The target was a TIGR03618 family F420-dependent PPOX class oxidoreductase from a Dehalococcoidia bacterium.

Target sequence: MAELSEDARHLLEEPNLASFVTLMKDGTPHVTPTWVDHDGTHVLINTVVGHQKALNVERNKHVAVMVMDRSNGGRYVQVRGRVVEIIGGQVAFDSIEKLSQKYRGASYPRREGEERLMLKILPEHITGQGGGRGRGGSRWGQAS

Starting minibinder sequence: DKEKEEIRAQIQELIDENEGKMTKKQKAAVKAYLEVLKKPKTANQAFYVLLEVISIFDDDFEFL

Co-folded model of the target and the binder:
């Protein structure tokens, strides 16, 4: 298990778009942009029952999340880990509502028949490039 | 700004292209997102609305 650094938490808290990677049945990657949050320990992704990424994680818990600073592409974090919990109902809706306020500045408009899922992702490996301007010094392969 | 207006125009075009083809659920979702569209302060916030409207009409499109 790897812990989210302060810099990683800041990237996840800011309205940066995430790339979420799951594995198709044949083992090939599926990647889409999405919103992201964290609870201090887990990376949180919200999706919908029936979406390809939801089907993929039901079968294979191994995932990756990459978040890149929207104003500085050299500042990013990659989290490789596992979905340890999939939560529906009010918890999932509260999560997408929080994300909607963060990214869109408005409430999430509930859609009839839509079943939201919150994916709790436990980080296993965290890599990224820090936010130090003019210093360089990526810390590739550093985890926990 | 101009970028936000372009995004709004794209959303309206998607709605117009699907006029007469929408299910009751799609109509309700479109109405809800048009209300959300009144609030974005930035082009990026408006762009996220566009992505959700696309997902209403394209089953192969996943954003959230």
């Amino acid at each position: 298990m790897a812990e989210l650094s302060e810099d990683a938490r800041h990237l996840l808290e800011e309205p940066n778009l995430a790339s979420f990677v799951t594995l198709m049945k044949d083992g090939t990657p599926h990647v889409t942009p999405t919103w992201v949050d964290h609870d201090g320990t887990h990376v949180l992704i919200n999706t919908v029952v029936g979406h390809q990424k939801a089907l993929n994680v039901e079968r294979n818990k191994h995932v990756a999340v990459m978040v890149m600073d929207r104003s500085n592409g050299g500042r990013y974090v990659q989290v490789r880990g596992r979905v340890v919990e999939i939560i529906g109902g009010q918890v999932a809706f509260d999560s997408i509502e929080k994300l909607s306020q963060k990214y869109r500045g408005a409430s999430y408009p509930r859609r009839e028949g839509e079943e939201r899922l919150m994916l709790k992702i436990l980080p296993e490996h965290i890599t990224g490039q820090g936010g130090g301007r003019g210093r360089g010094g990526s810390r590739w392969g550093q985890a926990s | 700004d101009k970028e936000k207006e372009e995004i709004r125009a794209q959303i309206q075009e998607l709605i117009d292209e699907n006029e007469g083809k929408m299910t009751k659920k799609q109509k309700a979702a479109v109405k809800a997102y048009l209300e959300v569209l009144k609030k974005p302060k930035t082009a990026n916030q408006a762009f996220y609305v566009l992505l959700e409207v696309i997902s209403i009409f394209d089953d192969d499109f996943e954003f959230l």

All structures and binding effects described here were computed, and none was measured.

The first candidate changed binder proline 40 to valine and leucine 64 to proline, which our model suggested would enhance recognition of the target. At the binder's C-terminus, Pro64 still rested on target Trp35, reached target Ile96, and hydrogen bonded through its backbone to target Arg116 instead of His51. Loop position 40 only grazed target Arg104 with either residue. The contacts pointed to the tail, although neither substitution was tested alone. Both entered the running best.

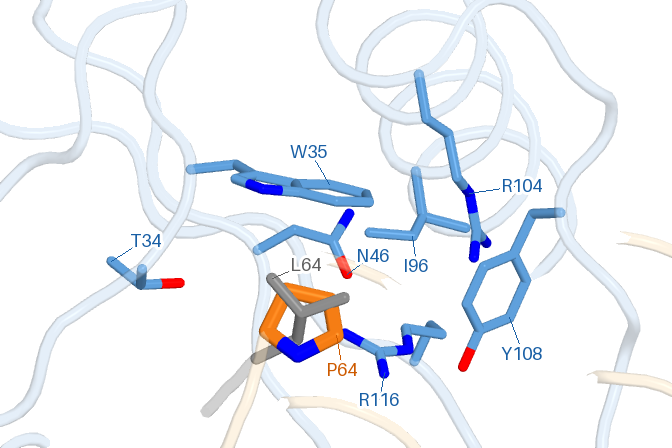
Leucine 64 to proline near target Trp35, Ile96 and Arg116, with the old side chain gray, the new one orange and target residues blue. The close-ups each come from a single predicted structure, whose polar contacts are dashed; the discussion ignores those that don't recur across predictions.

The mutant combining lysine 4 to leucine, asparagine 44 to isoleucine and proline 64 to asparagine was expected to bind less avidly than the running best. Binder position 4, in helix 1, made no lasting target contact. In helix 3, Ile44 gave up the hydrogen bond and packing that Asn44 had with target Arg70. Asn64 traded target Ile96 and Arg116 for hydrogen bonds to Pro33, Trp35 and His51. Depriving Arg70 of a polar partner was one plausible cost, and the candidate was dropped.

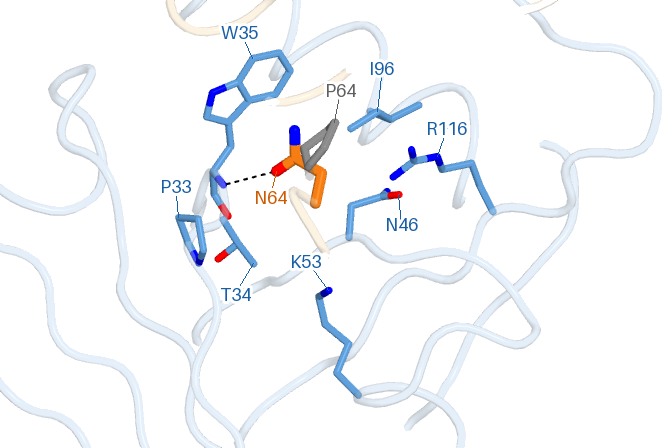
Proline 64 to asparagine, with target Pro33, Trp35, Ile96 and Arg116.

For asparagine 44 to glutamate together with proline 64 to asparagine, the prediction was essentially unchanged binding. Glu44 formed a salt bridge with target Arg70, and Asn64 hydrogen bonded as in the previous candidate, but binder Glu52 lost its bridge to target Arg104. Gains and losses may have cancelled, and the running best stood.

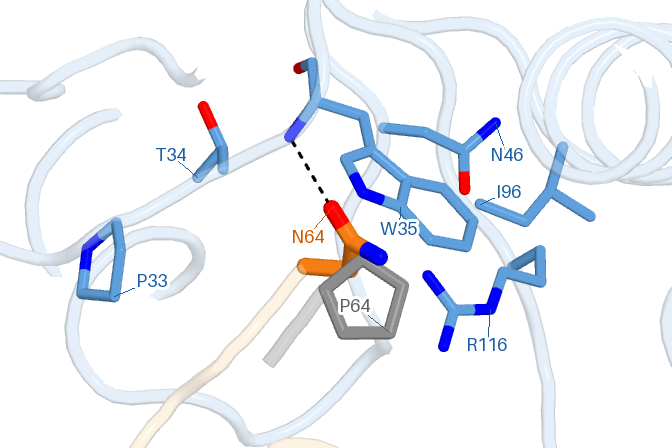
Proline 64 to asparagine beside target Pro33, Thr34 and Trp35.

Alanine 32 to valine, valine 36 to alanine and glutamate 52 to leucine were evaluated together, giving a binder predicted to be about as tight as the running best. Val32 and Ala36 in helix 2 and Leu52 in helix 3 all lay against target Pro109. Target Arg104 lost its packing with position 36 and its salt bridge with position 52. The added nonpolar contact possibly offset those losses. None of these substitutions was kept.

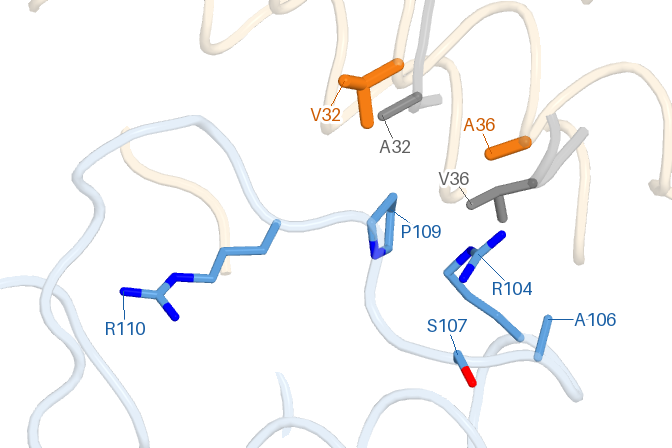
Valine 36 to alanine and alanine 32 to valine, with target Arg104, Ala106 and Pro109.

The tyrosine 48 to valine variant showed no appreciable change in computed affinity. From helix 3, Tyr48 had touched target Leu17, Trp35 and Tyr103 and hydrogen bonded to the backbone of target Pro15. The smaller valine met target Trp35 and Arg104, while binder Glu52 also came against Trp35. The aromatic ring therefore seemed dispensable, though the running best retained it.

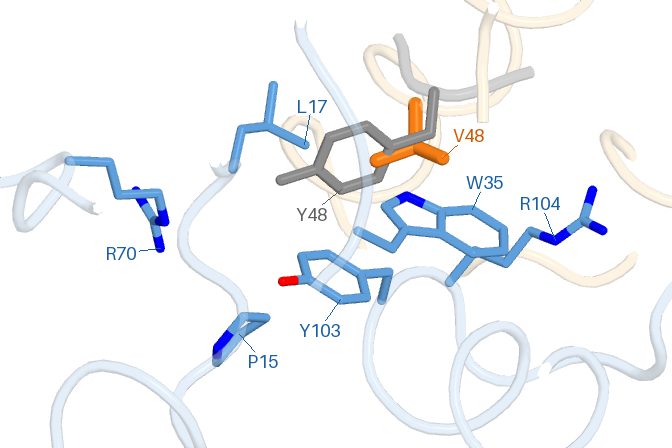
Tyrosine 48 to valine among target Pro15, Leu17, Trp35, Tyr103 and Arg104.

Our model suggested that phenylalanine 63 to leucine severely hindered recognition of the target. In the binder's tail, Phe63 had nestled against target Leu17, Pro33, Thr34 and Trp35. The mutant could not be placed reliably on the target, so its contacts were unknown. This largely nonpolar patch probably needed a broad, flat ring, and phenylalanine stayed.

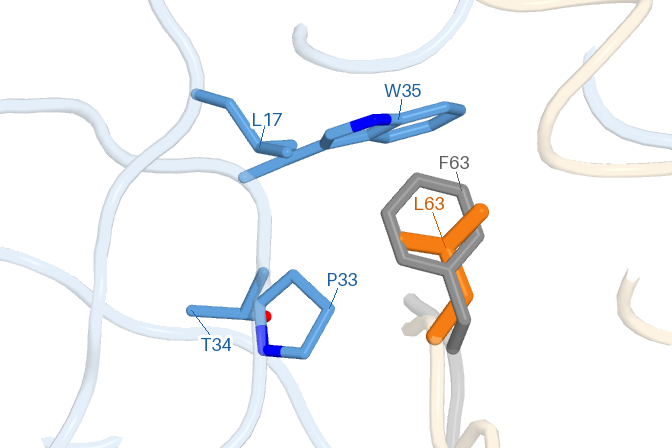
Phenylalanine 63 to leucine, with target Leu17, Pro33, Thr34 and Trp35.

The tyrosine 33 to glutamate mutant was predicted to bind more avidly than the running best. Tyr33, in helix 2, had leaned on target Pro109 and Arg111, whereas glutamate formed salt bridges with both target Arg104 and Arg111. Binder Glu52 exchanged its bridge to Arg104 for a hydrogen bond with target Tyr108. A carboxylate apparently complemented the two positive charges better than the aromatic ring had, and Glu33 was carried forward.

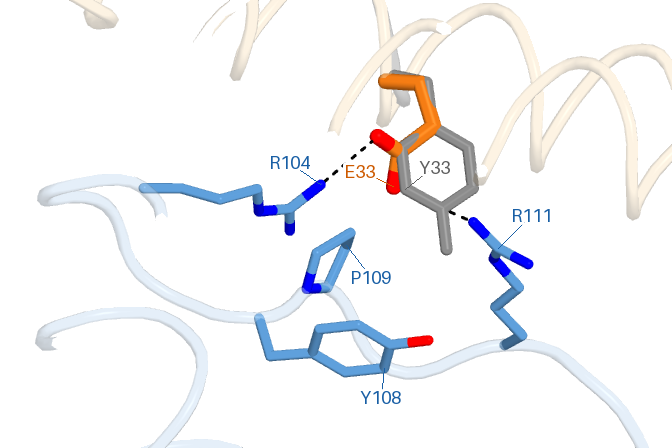
Tyrosine 33 to glutamate, with target Arg104, Tyr108, Pro109 and Arg111.

For asparagine 44 to glutamine with glutamate 62 to serine, the prediction was sharply reduced binding. Glu62, in the tail, had contacted target His51, accepted backbone hydrogen bonds from target Gln52 and Lys53, and paired with the charge of Lys53. The short, neutral serine engaged only His51. Since position 44 lost just a marginal contact with target Arg70, the tail substitution was the likelier cause. Both were discarded.

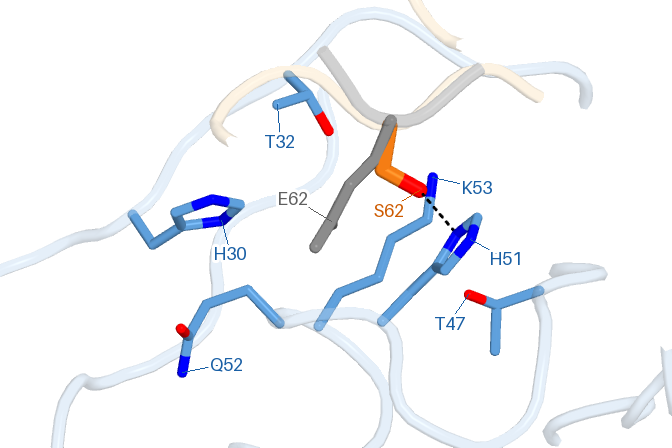
Glutamate 62 to serine beside target His51, Gln52 and Lys53.

Combining valine 36 to alanine with phenylalanine 63 to leucine gave a binder modelled as far looser than the running best. Ala36 lost target Pro109 and only brushed target Arg104 and Ala106. Leu63 reached target Leu17, Thr34 and Trp35 but missed Pro33, and binder Tyr48 withdrew from Trp35 and Arg104. The result agreed with that for Leu63 alone, although Ala36 may have contributed. Neither was adopted.

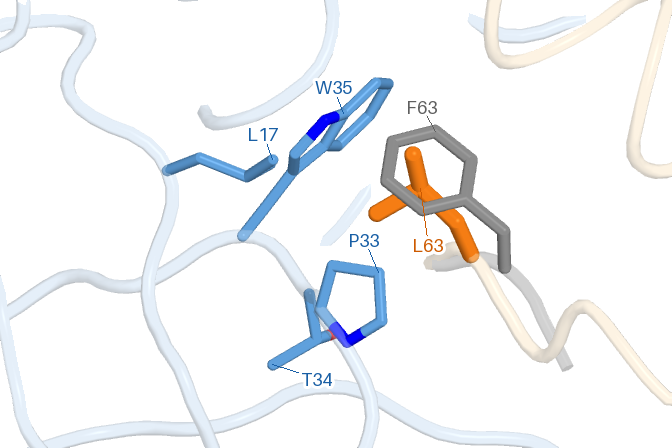
Phenylalanine 63 to leucine at the patch formed by target Leu17, Pro33, Thr34 and Trp35.

The glutamine 45 to isoleucine variant showed a large loss in predicted affinity. Both residues at this helix 3 position lay against target Arg104, so the direct contact did not explain the result. Elsewhere, binder Val36, Tyr48 and Glu52 lost their packing with target Pro109, Trp35 and Tyr108, respectively. The branched, nonpolar side chain may have shifted how the helices sat. Gln45 was retained.

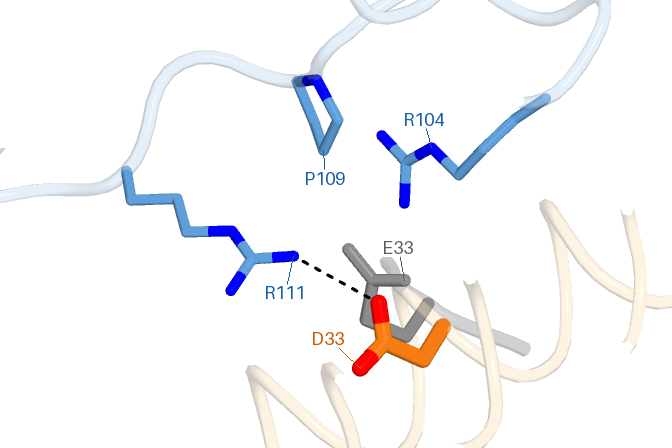
Glutamate 33 to aspartate, with target Arg104, Pro109 and Arg111.

One candidate had preceded that isoleucine variant, made from the same running best: glutamate 33 to aspartate, which our model suggested would hinder recognition. Asp33 still bridged target Arg104 and Arg111, and binder Glu52 regained its bridge to Arg104. However, binder Glu52 and Ile56 lost their packing with target Tyr108 and Arg111, respectively. With the charge conserved, glutamate's extra reach appeared to matter, and Glu33 remained alongside Gln45.

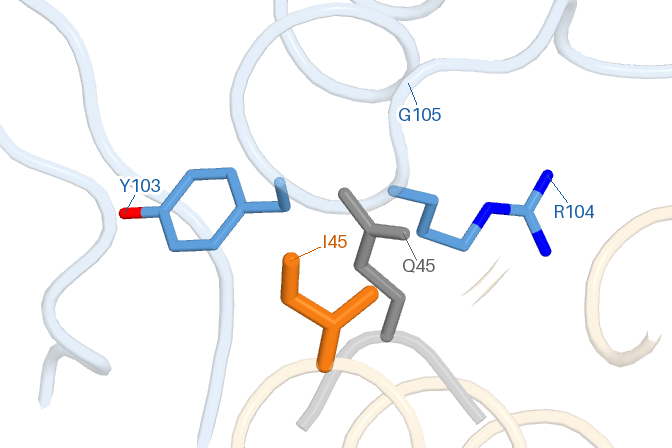
Glutamine 45 to isoleucine, with target Tyr103, Arg104 and Gly105.

The mutant carrying arginine 8 to glutamate and asparagine 44 to glutamate was expected to bind more avidly than the running best. Glu44 turned a glancing contact with target Arg70 into a salt bridge, and binder Gln45 gained a hydrogen bond to the backbone of target Arg104. Position 8, in helix 1, had no persistent target contact. The bridge offered a natural explanation, but Glu44 had earlier brought no net gain alongside Asn64, and the charge reversal at position 8 could have helped. Both substitutions were carried forward.

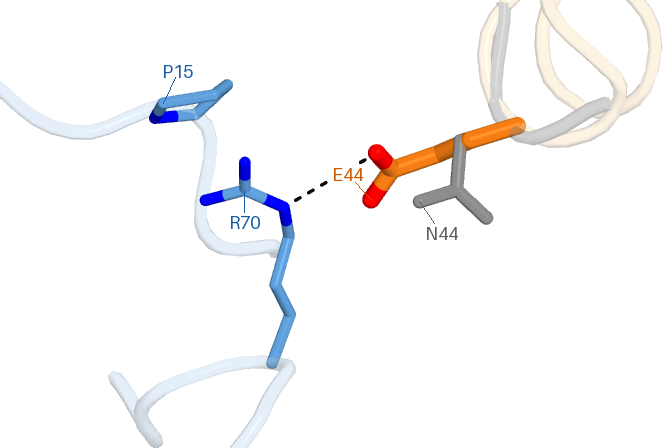
Asparagine 44 to glutamate near target Pro15 and Arg70.

For glutamate 44 to glutamine plus glutamate 62 to glutamine, the prediction was reduced binding. Gln44 still touched target Arg70 but could not form the salt bridge. Gln62 kept hydrogen bonds to target Gln52 and Lys53, while its packing narrowed to target His51. Because the amides preserved size and removed charge, negative charge probably mattered at one or both sites. The glutamates stayed.

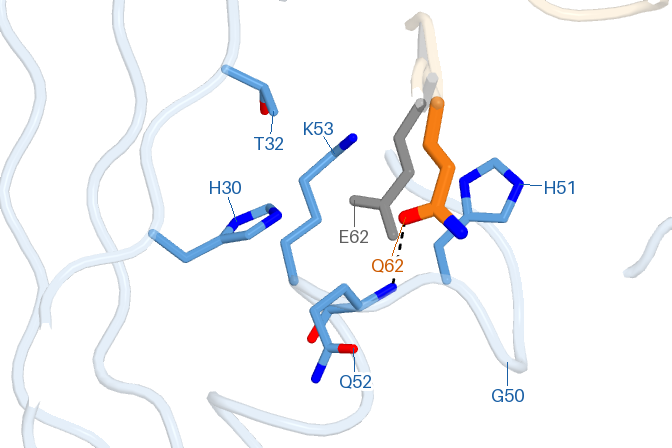
Glutamate 62 to glutamine, with target His51, Gln52 and Lys53.

Alanine 29 to glutamate and valine 36 to tyrosine, both in helix 2, gave a binder predicted to be looser than the running best. Glu29 rested on target Arg111 as alanine had, without a salt bridge. Tyr36 hydrogen bonded to the backbone of target Arg104 and contacted target Ala106 in place of Pro109. Binder Ala32, Gln45 and Tyr48 each lost packing, suggesting that the bulky ring disturbed its surroundings. The pair was set aside.

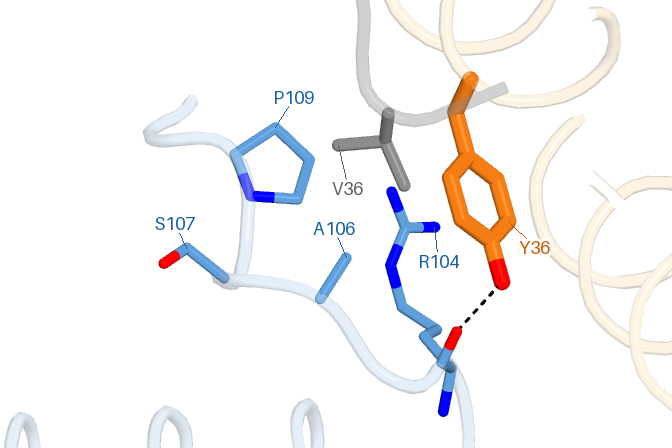
Valine 36 to tyrosine among target Arg104, Ala106 and Pro109.

The variant with alanine 32 to glycine, valine 53 to isoleucine and proline 64 to asparagine showed a gain in computed affinity. Asn64 preserved the packing with target Trp35 and Ile96, hydrogen bonded to the Trp35 backbone, and used its own backbone to bond to target His51. Gly32 eased away from target Pro109, while position 53 in helix 3 stayed off the interface. Earlier candidates with Asn64 had lacked the Ile96 contact and had not improved, so any benefit from it probably depended on context. All three substitutions were kept.

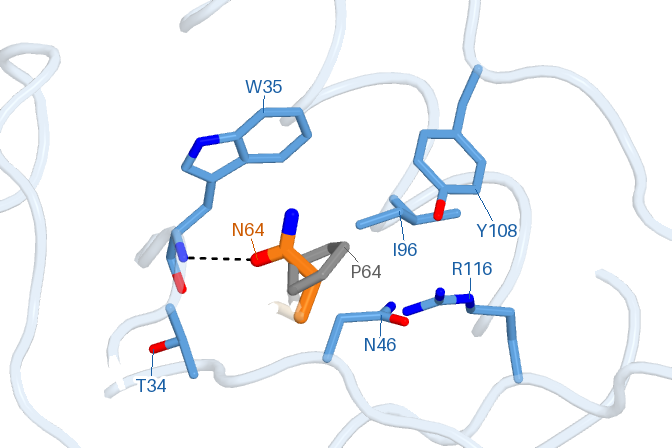
Proline 64 to asparagine, with target Trp35, Ile96 and Tyr108.

Our model suggested that alanine 29 to arginine, glutamate 62 to alanine and phenylalanine 63 to isoleucine together greatly hindered recognition. Arg29 placed a positive charge beside target Arg111. Ala62 gave up the salt bridge with target Lys53 and the side-chain hydrogen bonds to the target backbone, and Ile63 no longer reached target Leu17. Each change was plausibly harmful, but their shares could not be separated. The running best was unchanged.

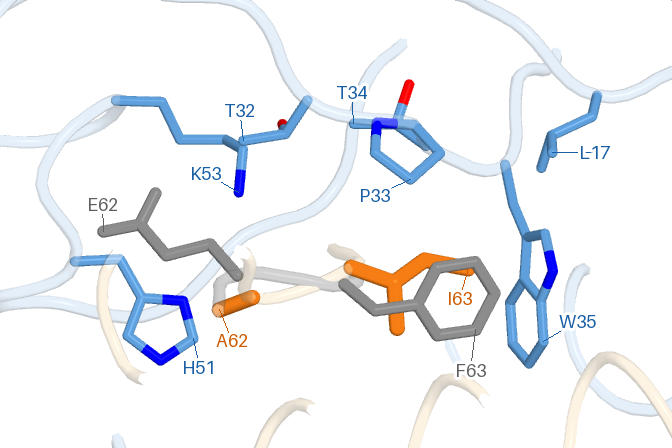
Glutamate 62 to alanine and phenylalanine 63 to isoleucine, with target Leu17, Pro33, Trp35, His51 and Lys53.

The alanine 29 to aspartate mutant was expected to bind much as the running best did. Asp29 lay against target Arg111 without forming a salt bridge, and binder Lys25 gained a hydrogen bond to the backbone of target Glu112. Merely placing an acid near an arginine seemed insufficient, and Ala29 remained.

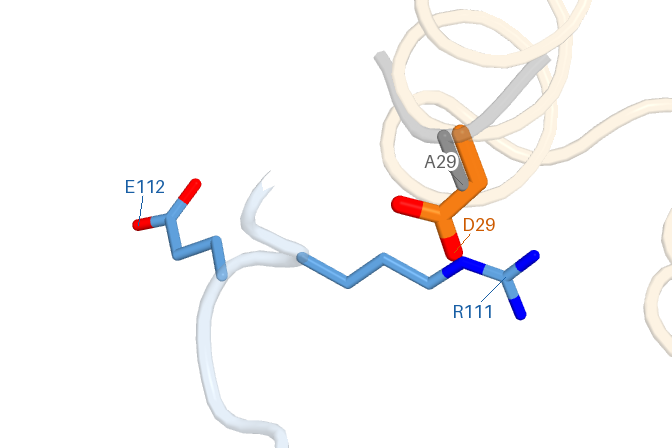
Alanine 29 to aspartate beside target Arg111 and Glu112.

The overall best design differed from the start by Glu8, Gly32, Glu33, Val40, Glu44, Ile53 and Asn64. It was predicted to bind far better than the starting design, with a confidently modelled interface.

Final sequence: DKEKEEIEAQIQELIDENEGKMTKKQKAAVKGELEVLKKVKTAEQAFYVLLEIISIFDDDFEFN

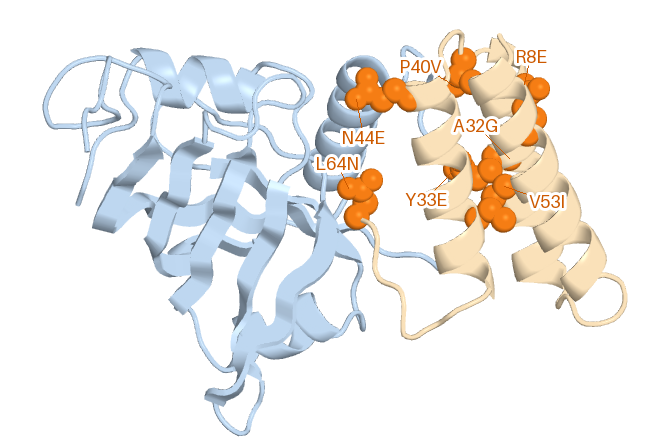
The whole final complex, with the target pale blue, the binder pale orange and side chains that differ from the start as orange spheres.

Overall, the predictions favored acidic side chains able to reach the target's basic residues: binder Glu33 for target Arg104 and Arg111, Glu44 for target Arg70, and Glu62 for target Lys53 and the adjoining backbone. Of these positions, only 33 was varied alone. They also favored an aromatic Phe63 against target Leu17, Pro33 and Trp35, and a polar Gln45 against target Arg104. With less certainty, they supported a compact Val36 beside target Pro109 and a residue 64 that packed against target Trp35 and Ile96 while making hydrogen bonds. Binder position 48 tolerated valine, and position 29 tolerated aspartate.

The predictions argued against leucine at binder position 63, isoleucine at 45 and the shorter aspartate at 33. From combined substitutions only, they also disfavored isoleucine at 63, removing the charge at 44 or 62, a bulky ring at 36, and a positive residue at 29 facing target Arg111.